# Sequence changes in a nanobody directed at an ImmA/IrrE family metallo-endopeptidase

## The starting design

The starting design was a nanobody (VHH) of 118 residues, modelled against an ImmA/IrrE family metallo-endopeptidase sequence from Pseudoflavonifractor. All structures and outcomes were computed, with the effect of each change inferred from a predicted interface rather than measured.

Target sequence: MNKVSFSGICKKYGIRLHSFRAAEKYMKMVNLDPSKSSGYSVYQNNPIILYDDERPIEEIRFTVAHELGHILLGHLNYRQKDGVIPEWAEQEANTFASVLIANEILKQCGKGDFTK

Starting nanobody: QVQLVESGGGLVQAGGSLRLSCAASGSIDSILTTGWYRQAPGKERELVAAIISADGIKYYADSVKGRFTISRDNAKNTVYLQMNSLKPEDTAVYYCAAANLDDNRRYWGQGTQVTVSS

Modelled complex:
């Protein structure tokens, strides 16, 4: 019996994780402003999670869980031109993030897990 | 493309039980998460329970914890919602939804009515 891991979910679904710093050119190309959010999730042939790696680890952990919620719950086709996702979807993602963290999927992740 | 068909709704007295089924067909290998949502008259649709395909992690809204159980039968491509100790406040149209990896879209069933009389 194996526990579910964040890396296992990402591998199975082809989810890529990049910091804002690593993804700067990409974010400019797709009009995502790193000053407006601590994280983004986008779909470009595959799901991608972007996050602010300068935040404290607990904030990064919640941010990544929240963005994973958007992916898993199918929110990305509701994104507006300015990158904004509807409030109902944000509420769903917040609630789902709490479940992911409670199941220890992201509890053991350090900043090194998010810098690759 | 994914097609979802709900069944199992109905009228039940408070304290009773119902089991909802959500049968999936089409591009089912790319389903990320299957969830149950509900919408009561005059209220917004809310996520009630969900199950992640890859690992079986389950989510429950606080209002249903301990009373509802979500499960998946992979052989039948069906997700169930076992609803026990039903209350009048559980009255709603219940919808099955699935998020699809291939197109990053959320697909919906037609909905099934659950009515709990006091």
């Amino acid at each position: 019996m194996n526990k579910v891991s964040f890396s296992g979910i990402c591998k199975k679904y082809g989810i890529r994780l990049h910091s804002f710093r690593a993804a700067e050119k990409y974010m400019k190309m797709v009009n995502l402003d790193p000053s407006k959010s601590s994280g983004y999730s986008v779909y470009q042939n595959n799901p991608i999670i972007l996050y602010d790696d300068e935040r404290p680890i607990e904030e990064i952990r919640f941010t990544v869980a929240h963005e994973l919620g958007h992916i898993l719950l199918g929110h990305l086709n509701y994104r507006q031109k300015d990158g904004v996702i509807p409030e109902w979807a944000e509420q769903e993602a917040n609630t789902f993030a709490s479940v992911l963290i409670a199941n220890e999927i992201l509890k053991q992740c350090g900043k090194g897990d998010f810098t690759k | 493309q994914v097609q979802l068909v709900e069944s199992g709704g109905g009228l039940v007295q408070a304290g009773g039980s119902l089991r909802l089924s959500c049968a999936a067909s089409g591009s089912i290998d790319s389903i990320l998460t299957t969830g149950w949502y509900r919408q009561a008259p005059g209220k917004e649709r809310e996520l009630v329970a969900a199950i992640i395909s890859a690992d079986g992690i389950k989510y429950y809204a606080d209002s249903v914890k301990g009373r509802f159980t979500i499960s998946r039968d992979n052989a039948k491509n069906t997700v169930y919602l076992q609803m026990n100790s039903l209350k009048p406040e559980d009255t709603a149209v219940y919808y099955c939804a699935a998020a699809n990896l291939d197109d990053n879209r959320r697909y919906w069933g037609q909905g099934t009515q659950v009515t709990v009389s006091s």

Numbering runs sequentially along each chain, without an antibody scheme, and residues belong to the nanobody unless assigned to the target.

All three binding loops engaged a largely helical surface. In CDR1, Leu32 lay against target Tyr13, Ile71 and Leu72, while Thr33 hydrogen-bonded to that leucine's backbone. CDR2 stretched from target Val4 and Tyr13 to Phe96 and Asn103. CDR3 met target Tyr43 and Pro47 and joined framework Leu47 around target Leu73. Each mutant was made from, and compared with, the best design so far, termed the incumbent.

## Arg106 to Lys

Arg106, in CDR3, hydrogen-bonded to the target's Leu73 backbone, touched its Trp88 and formed a salt bridge with its Glu92. The change to Lys was a predicted winner for binding, and the mutant became the incumbent. Lysine kept the backbone bond but exchanged the other contacts for target Tyr78. Its slimmer tip may have fitted better, even without the salt bridge.

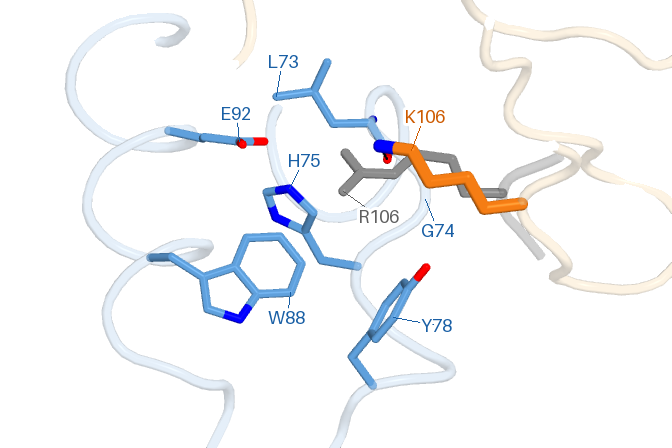
Arg106 to Lys near target Leu73, Tyr78, Trp88 and Glu92, with the old side chain gray, the new one orange and target residues blue. Only one of the repeated predictions is pictured each time, with dashes for its possible hydrogen bonds; the text counts only contacts that most of the models share.

## Asn104 to Phe

Asn104, in CDR3, rested against target Tyr43. When Phe was introduced, predicted binding was greatly weakened. The ring added target Pro47, Ile71 and Leu76, but Leu32 lost target Ile71 and Ala54 lost target Tyr13. Its bulk probably displaced the other loops.

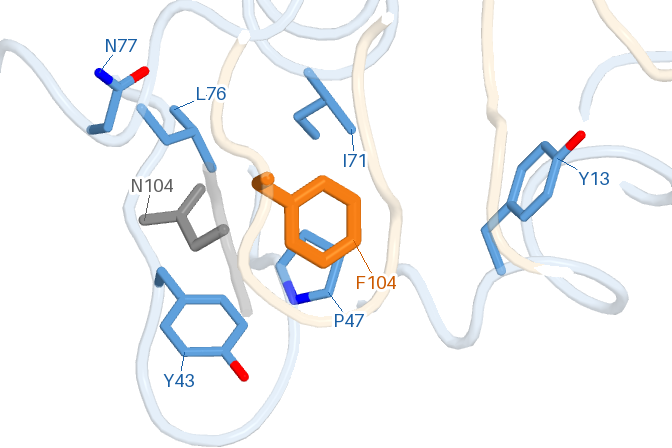
Asn104 to Phe beside target Tyr43, Pro47, Ile71 and Leu76.

## Ile57 to Gly and Arg105 to Glu

Ile57, in CDR2, touched target Asn103, while Arg105, in CDR3, grazed target Asn77. The mutant's affinity was estimated to be far below the incumbent's. It could not be placed reliably on the target, so contacts could not distinguish the effect of removing a side chain from that of reversing a charge.

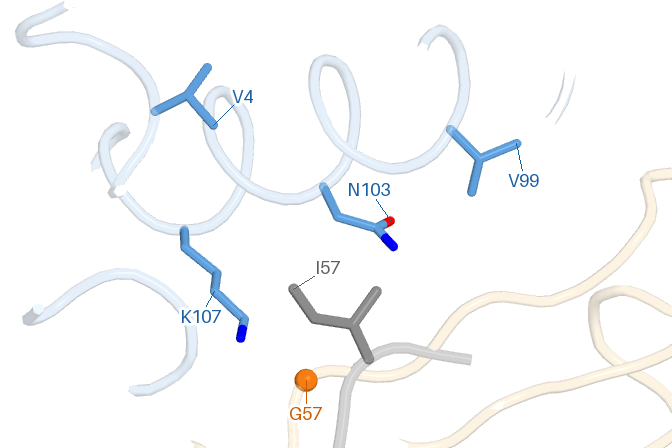
Ile57 to Gly near target Val4, Val99 and Asn103.

## Ile57 to Phe and Leu101 to Phe

Ile57 met target Asn103, and Leu101, in CDR3, lay against target Tyr13 and Pro47, its backbone bonded to target Tyr43. The aromatic pair was a predicted loser for binding. Phe57 added target Phe96, Val99 and Leu100, and Phe101 kept the leucine's contacts. The broader contact left the decline unexplained.

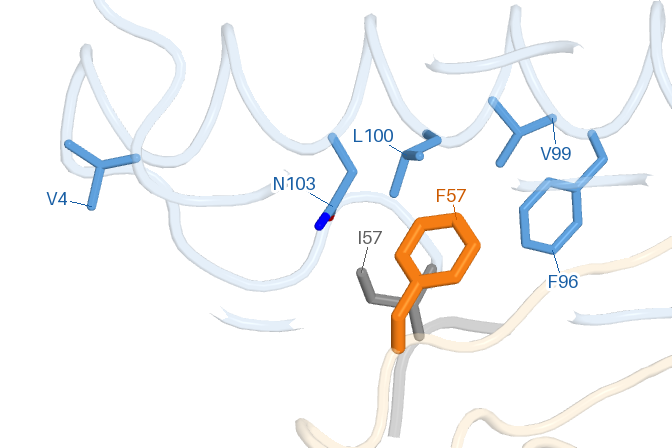
Ile57 to Phe among target Phe96, Val99, Leu100 and Asn103.

## Leu32 to Arg and Asp103 to Pro

Leu32 sat against target Tyr13, Ile71 and Leu72, whereas Asp103, in CDR3, had no consistent partner. With both changes, modelled binding was weakened. Arg32 retained only target Tyr13. Pro103 reached target Tyr43, Leu76, Asn77 and Gln80, but Leu101 lost its backbone bond. Either a charge on a nonpolar patch or a stiffened loop could have been responsible.

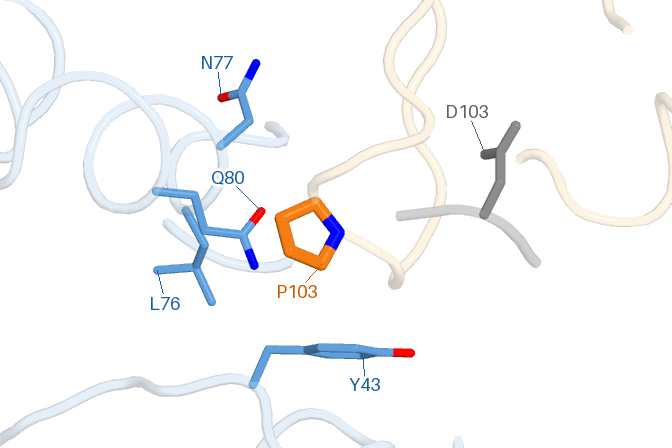
Asp103 to Pro near target Tyr43, Leu76, Asn77 and Gln80, with the old binder laid onto the new pose.

## Arg105 to Asn

Arg105 only brushed target Asn77. The Asn mutant's estimated affinity was close to that of the incumbent, which was retained. Asparagine made similarly faint contact, and Ala99 lost target Leu73. The positive charge here appeared dispensable.

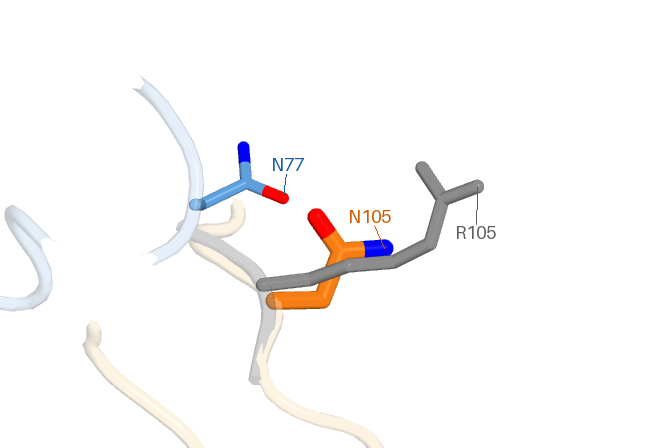
Arg105 to Asn beside target Asn77.

## Leu32 to Glu and Asp102 to Asn

Leu32 covered target Tyr13, Ile71 and Leu72, and the backbone of Asp102, in CDR3, bonded to target Tyr43. This pair was predicted to be a heavy loser for binding. Asn102 preserved the bond, but Glu32 kept only target Tyr13, and CDR2 lost contacts, including Ala54's bond to that tyrosine. A carboxylate plausibly suited the hydrophobic patch poorly, although its effect was not isolated.

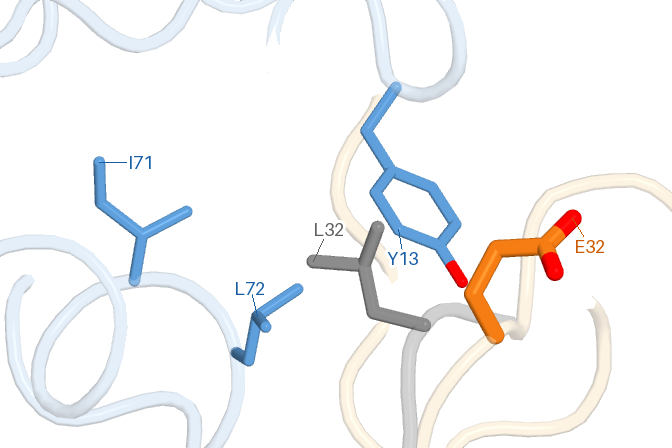
Leu32 to Glu near target Tyr13, Ile71 and Leu72.

## Asp103 to Phe

Asp103 made no lasting contact with the target. Introducing Phe weakened the computed binding. The ring merely skimmed target Tyr43, Asn77 and Gln80, while Leu101 and Asp102 lost their backbone bonds to that tyrosine. The change seemed to unsettle the loop for little return.

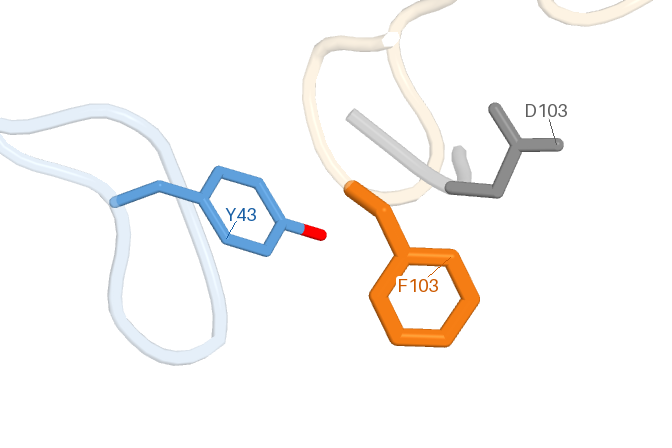
Asp103 to Phe beside target Tyr43.

## Ile31 to Trp and Asp102 to Ile

Ile31, in CDR1, lightly touched target Tyr13, and Asp102 bonded through its backbone to target Tyr43. Affinity was estimated to be lower than the incumbent's. Trp31 remained peripheral, and Ile102 gave up the bond for a glancing contact. That loss may have contributed to the decline.

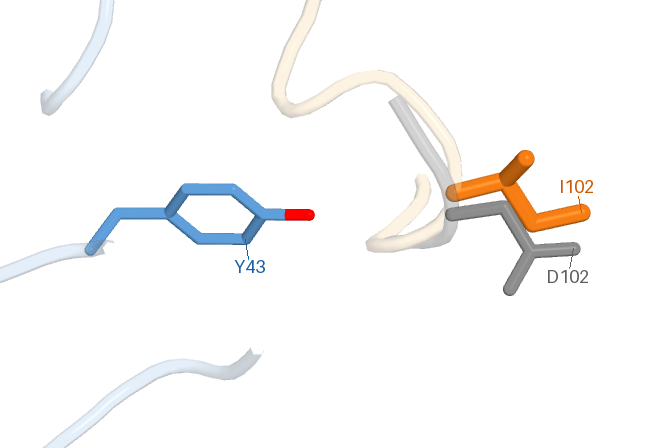
Asp102 to Ile beside target Tyr43.

## Leu32 to Gln and Asp55 to Phe

Leu32 contacted target Tyr13, Ile71 and Leu72, while Asp55, in CDR2, touched target Val4. The pair was predicted to be neutral for binding and was not adopted. Gln32 stayed against target Tyr13 and Leu72 and hydrogen-bonded to the target's Ile71 backbone. Phe55 added target Ile9, Lys12 and Tyr13. An uncharged polar residue seemed tolerable at position 32, unless Phe55 masked a cost.

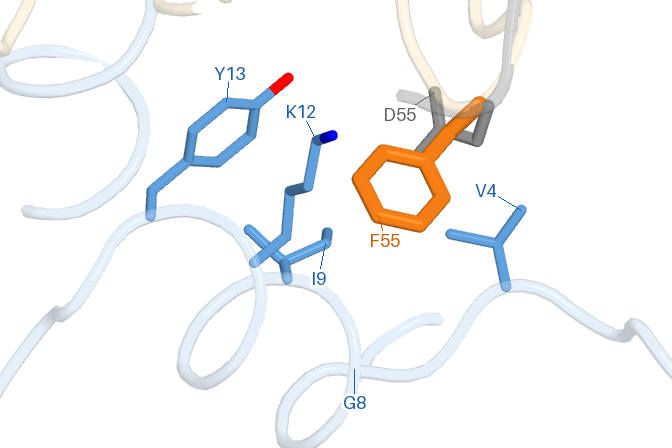
Asp55 to Phe near target Val4, Ile9, Lys12 and Tyr13.

## Asp29 to Ser and Lys106 to Arg

Asp29, in CDR1, had no regular target partner, while Lys106 met target Tyr78 and the target's Leu73 backbone. With these changes, predicted binding was weakened. Ser29 likewise found no partner, and Arg106 traded target Tyr78 for Trp88 and the Glu92 salt bridge. This agreed with the earlier preference for lysine, though a contribution from Ser29 could not be excluded.

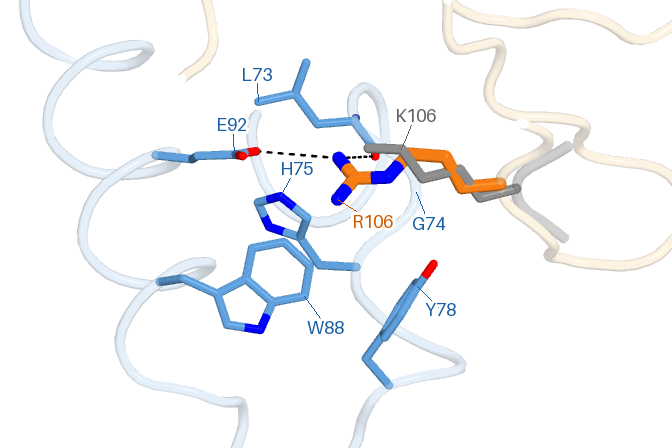
Lys106 to Arg near target Leu73, Tyr78, Trp88 and Glu92.

## Tyr59 to Phe and Ala99 to Met

Tyr59, in CDR2, lay across target Thr95, Phe96 and Val99, and Ala99, in CDR3, touched target Leu73. Estimated affinity stayed near the incumbent's, and neither change was kept. Phe59 held target Thr95 and Phe96, while Met99 met target Leu72 and Gly74 instead. The tyrosine hydroxyl appeared inessential in this combination.

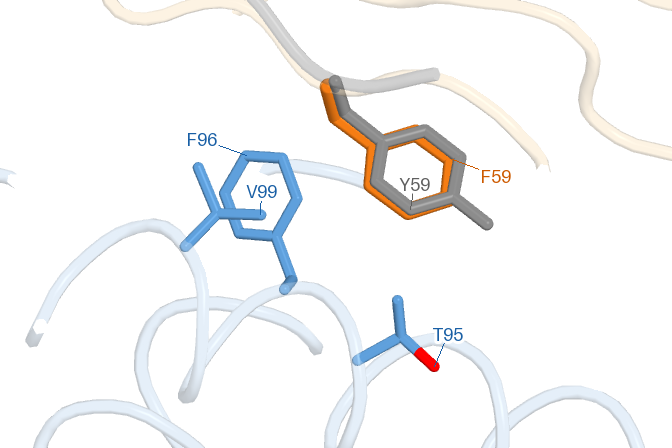
Tyr59 to Phe against target Thr95, Phe96 and Val99.

## Thr33 to Arg and Ile57 to Val

Thr33 hydrogen-bonded to the target's Leu72 backbone, and Ile57 touched target Asn103. Together the changes were a predicted loser for binding by a wide margin. No dependable bound arrangement emerged. Replacing a short hydrogen-bonding residue with a long, charged one was the more drastic step, but Val57 could not be cleared.

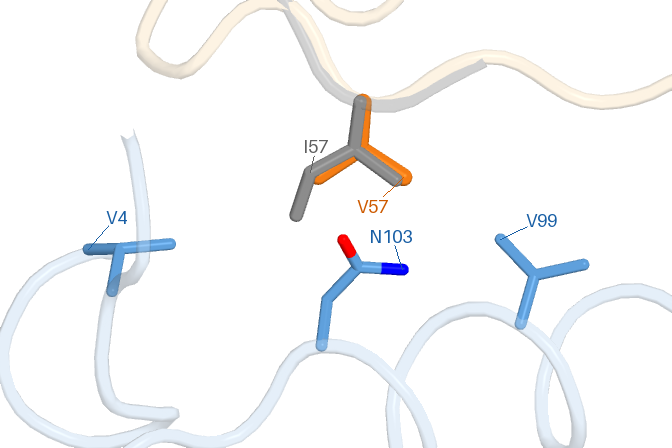
Ile57 to Val near target Val4, Val99 and Asn103, with the mutant laid onto the earlier design's pose.

## Ile57 to Thr and Asp103 to Arg

Ile57 offered target Asn103 only a nonpolar surface, and the nanobody's Asp103 lacked a stable partner. When both changes were introduced, predicted binding improved, giving a new incumbent. Thr57 hydrogen-bonded to target Asn103, and the Arg103 backbone bonded to target Tyr43 and Asn77. Asp102 lost its backbone bond, but Ala50 gained target Phe96 and Asp55 formed a salt bridge with target Lys107. Better polar pairing probably helped, though the credit could not be divided.

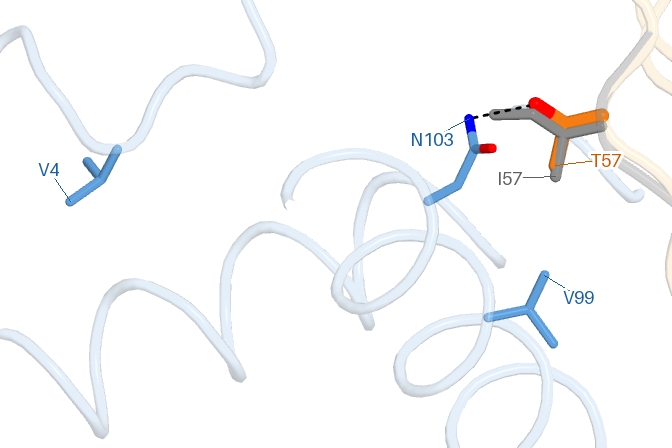
Ile57 to Thr near target Val4, Val99 and Asn103.

## Leu32 to Met and Leu101 to Val

Both leucines touched target Tyr13, with Leu32 also meeting target Ile71 and Leu72, and Leu101 meeting target Pro47. The mutant's affinity was estimated to be higher, and it replaced the incumbent. Both new residues kept the same partners, so contacts did not explain the gain. Flexible methionine and compact valine may have shared the space more comfortably.

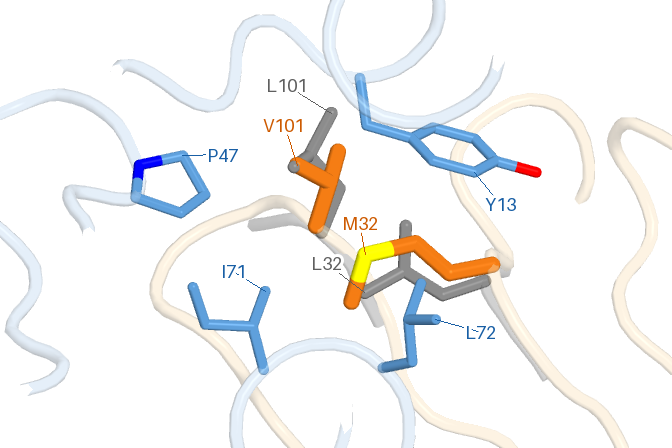
Leu32 to Met and Leu101 to Val around target Tyr13, Pro47, Ile71 and Leu72.

## Asn104 to Val

Asn104 now hydrogen-bonded to the target backbone at Ile71, His75 and Leu76, and through its own backbone to target Asn77. The change to Val was neutral for predicted binding, so the incumbent stood. Valine kept only the last of these bonds but nestled among target Tyr43, Pro47, Ile71, Gly74 and Leu76. Compact nonpolar contact apparently compensated.

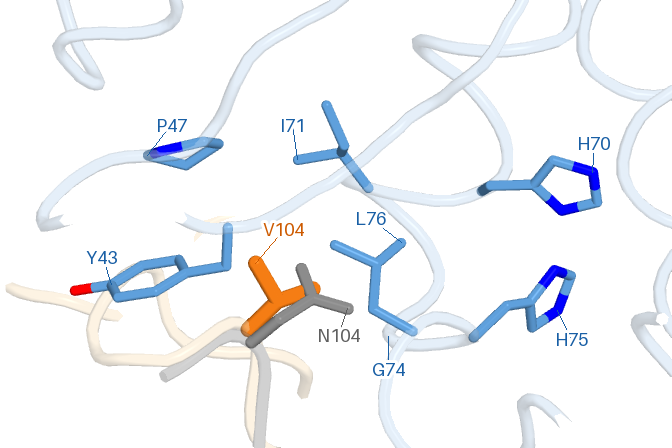
Asn104 to Val among target Tyr43, Pro47, Ile71, Gly74 and Leu76.

## Asp102 to Glu and Asn104 to Phe

Asp102 by now only grazed target Tyr43, while Asn104 bonded to the target backbone around Gly74. With both changes, modelled binding was sharply weakened. Glu102 made no persistent contact, and Phe104 met target Tyr43, Pro47, Ile71 and Leu76 without the hydrogen bonds. Val101 and Arg103 also lost contacts. Crowding by the ring was the likelier cause, given its earlier effect alone.

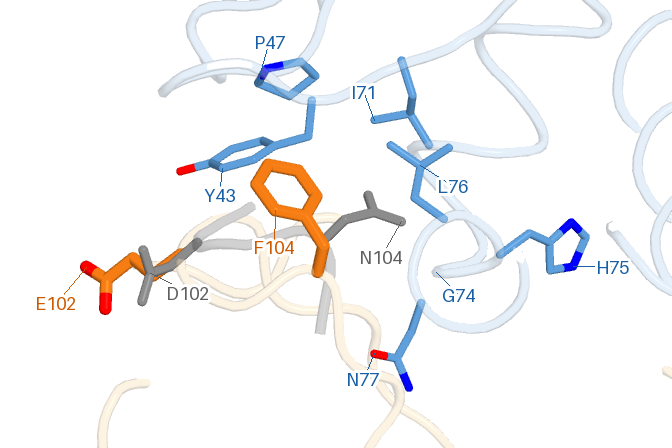
Asn104 to Phe and Asp102 to Glu near target Tyr43, Pro47, Ile71 and Leu76.

## Ala54 to Phe and Arg103 to Ala

Ala54, in CDR2, touched target Lys12 and Tyr13, with a backbone bond to the latter, and the Arg103 backbone bonded to target Tyr43 and Asn77. Estimated affinity fell below the incumbent's. Phe54 added target Gly8 and Ile9, while Ala103 lost the bond to target Asn77. A looser CDR3 or the added bulk could have accounted for the fall.

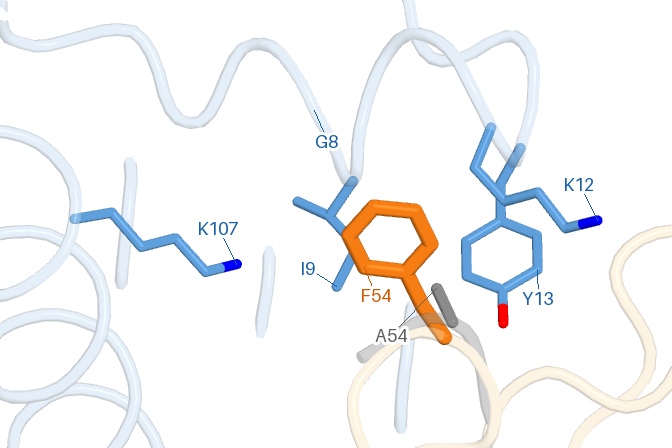
Ala54 to Phe near target Gly8, Ile9, Lys12 and Tyr13.

## Asn104 to Trp

Asn104 linked CDR3 to target Ile71, His75, Leu76 and Asn77 through hydrogen bonds. The change to Trp was predicted to be a severe loser for binding. The indole met target Tyr43, Pro47 and Ile71, but those bonds vanished, as did the backbone bonds of Arg103. Since valine had been tolerated, size was the probable problem.

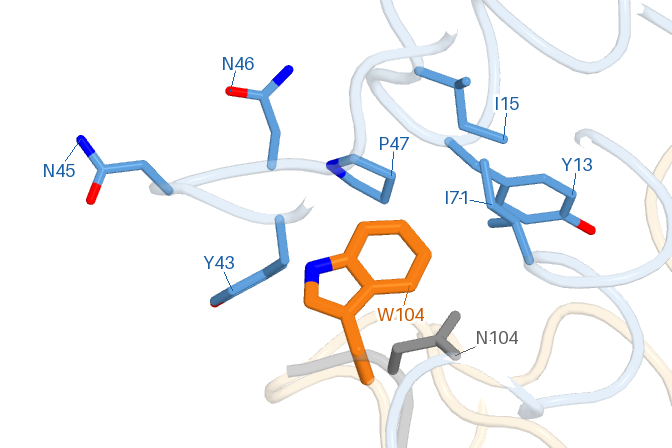
Asn104 to Trp near target Tyr13, Tyr43, Pro47 and Ile71.

## The final design and the target's preferences

The best design combined Leu32 to Met, Ile57 to Thr, Leu101 to Val, Asp103 to Arg and Arg106 to Lys. It was predicted to bind far better than the start, with a confidently modelled interface.

Final nanobody: QVQLVESGGGLVQAGGSLRLSCAASGSIDSIMTTGWYRQAPGKERELVAAIISADGTKYYADSVKGRFTISRDNAKNTVYLQMNSLKPEDTAVYYCAAANVDRNRKYWGQGTQVTVSS

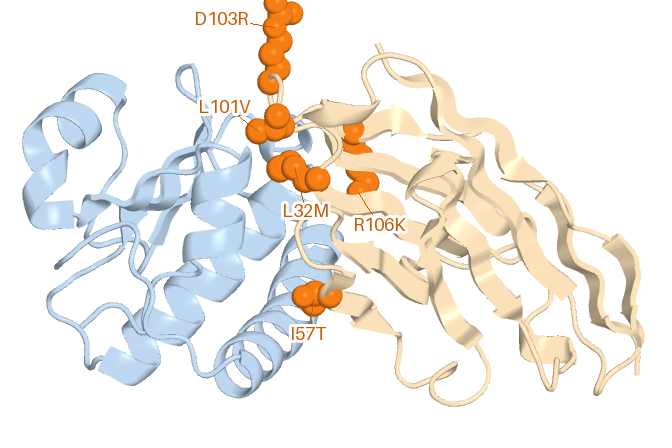
The final complex, with the target pale blue, the nanobody pale orange and the side chains that differ from the start as orange spheres.

The predictions favored uncharged side chains on the patch formed by target Tyr13, Pro47, Ile71 and Leu72, best supplied by Met32 with Val101. They also favored hydrogen bonds to the target's exposed backbone, made by Thr33, Asn104 and Lys106. Lysine, lying against target Tyr78, was preferred to arginine, and position 104 needed a compact residue, either Asn or Val.

Around this center, an aromatic residue at position 59 covered target Phe96, Ala54 held target Tyr13, and framework Tyr37 and Trp108 bonded to target Glu92 and Tyr78. Thr57, facing target Asn103, was favored together with Arg103, whose backbone engaged target Tyr43 and Asn77.

The predictions argued most clearly against large rings at position 104, and also against Phe at 103. Charged residues at 32 and Arg at 33 were suspect, although tested only alongside other changes. Overall, they favored a close fit that preserved backbone hydrogen bonds over bulk that merely touched more of the target.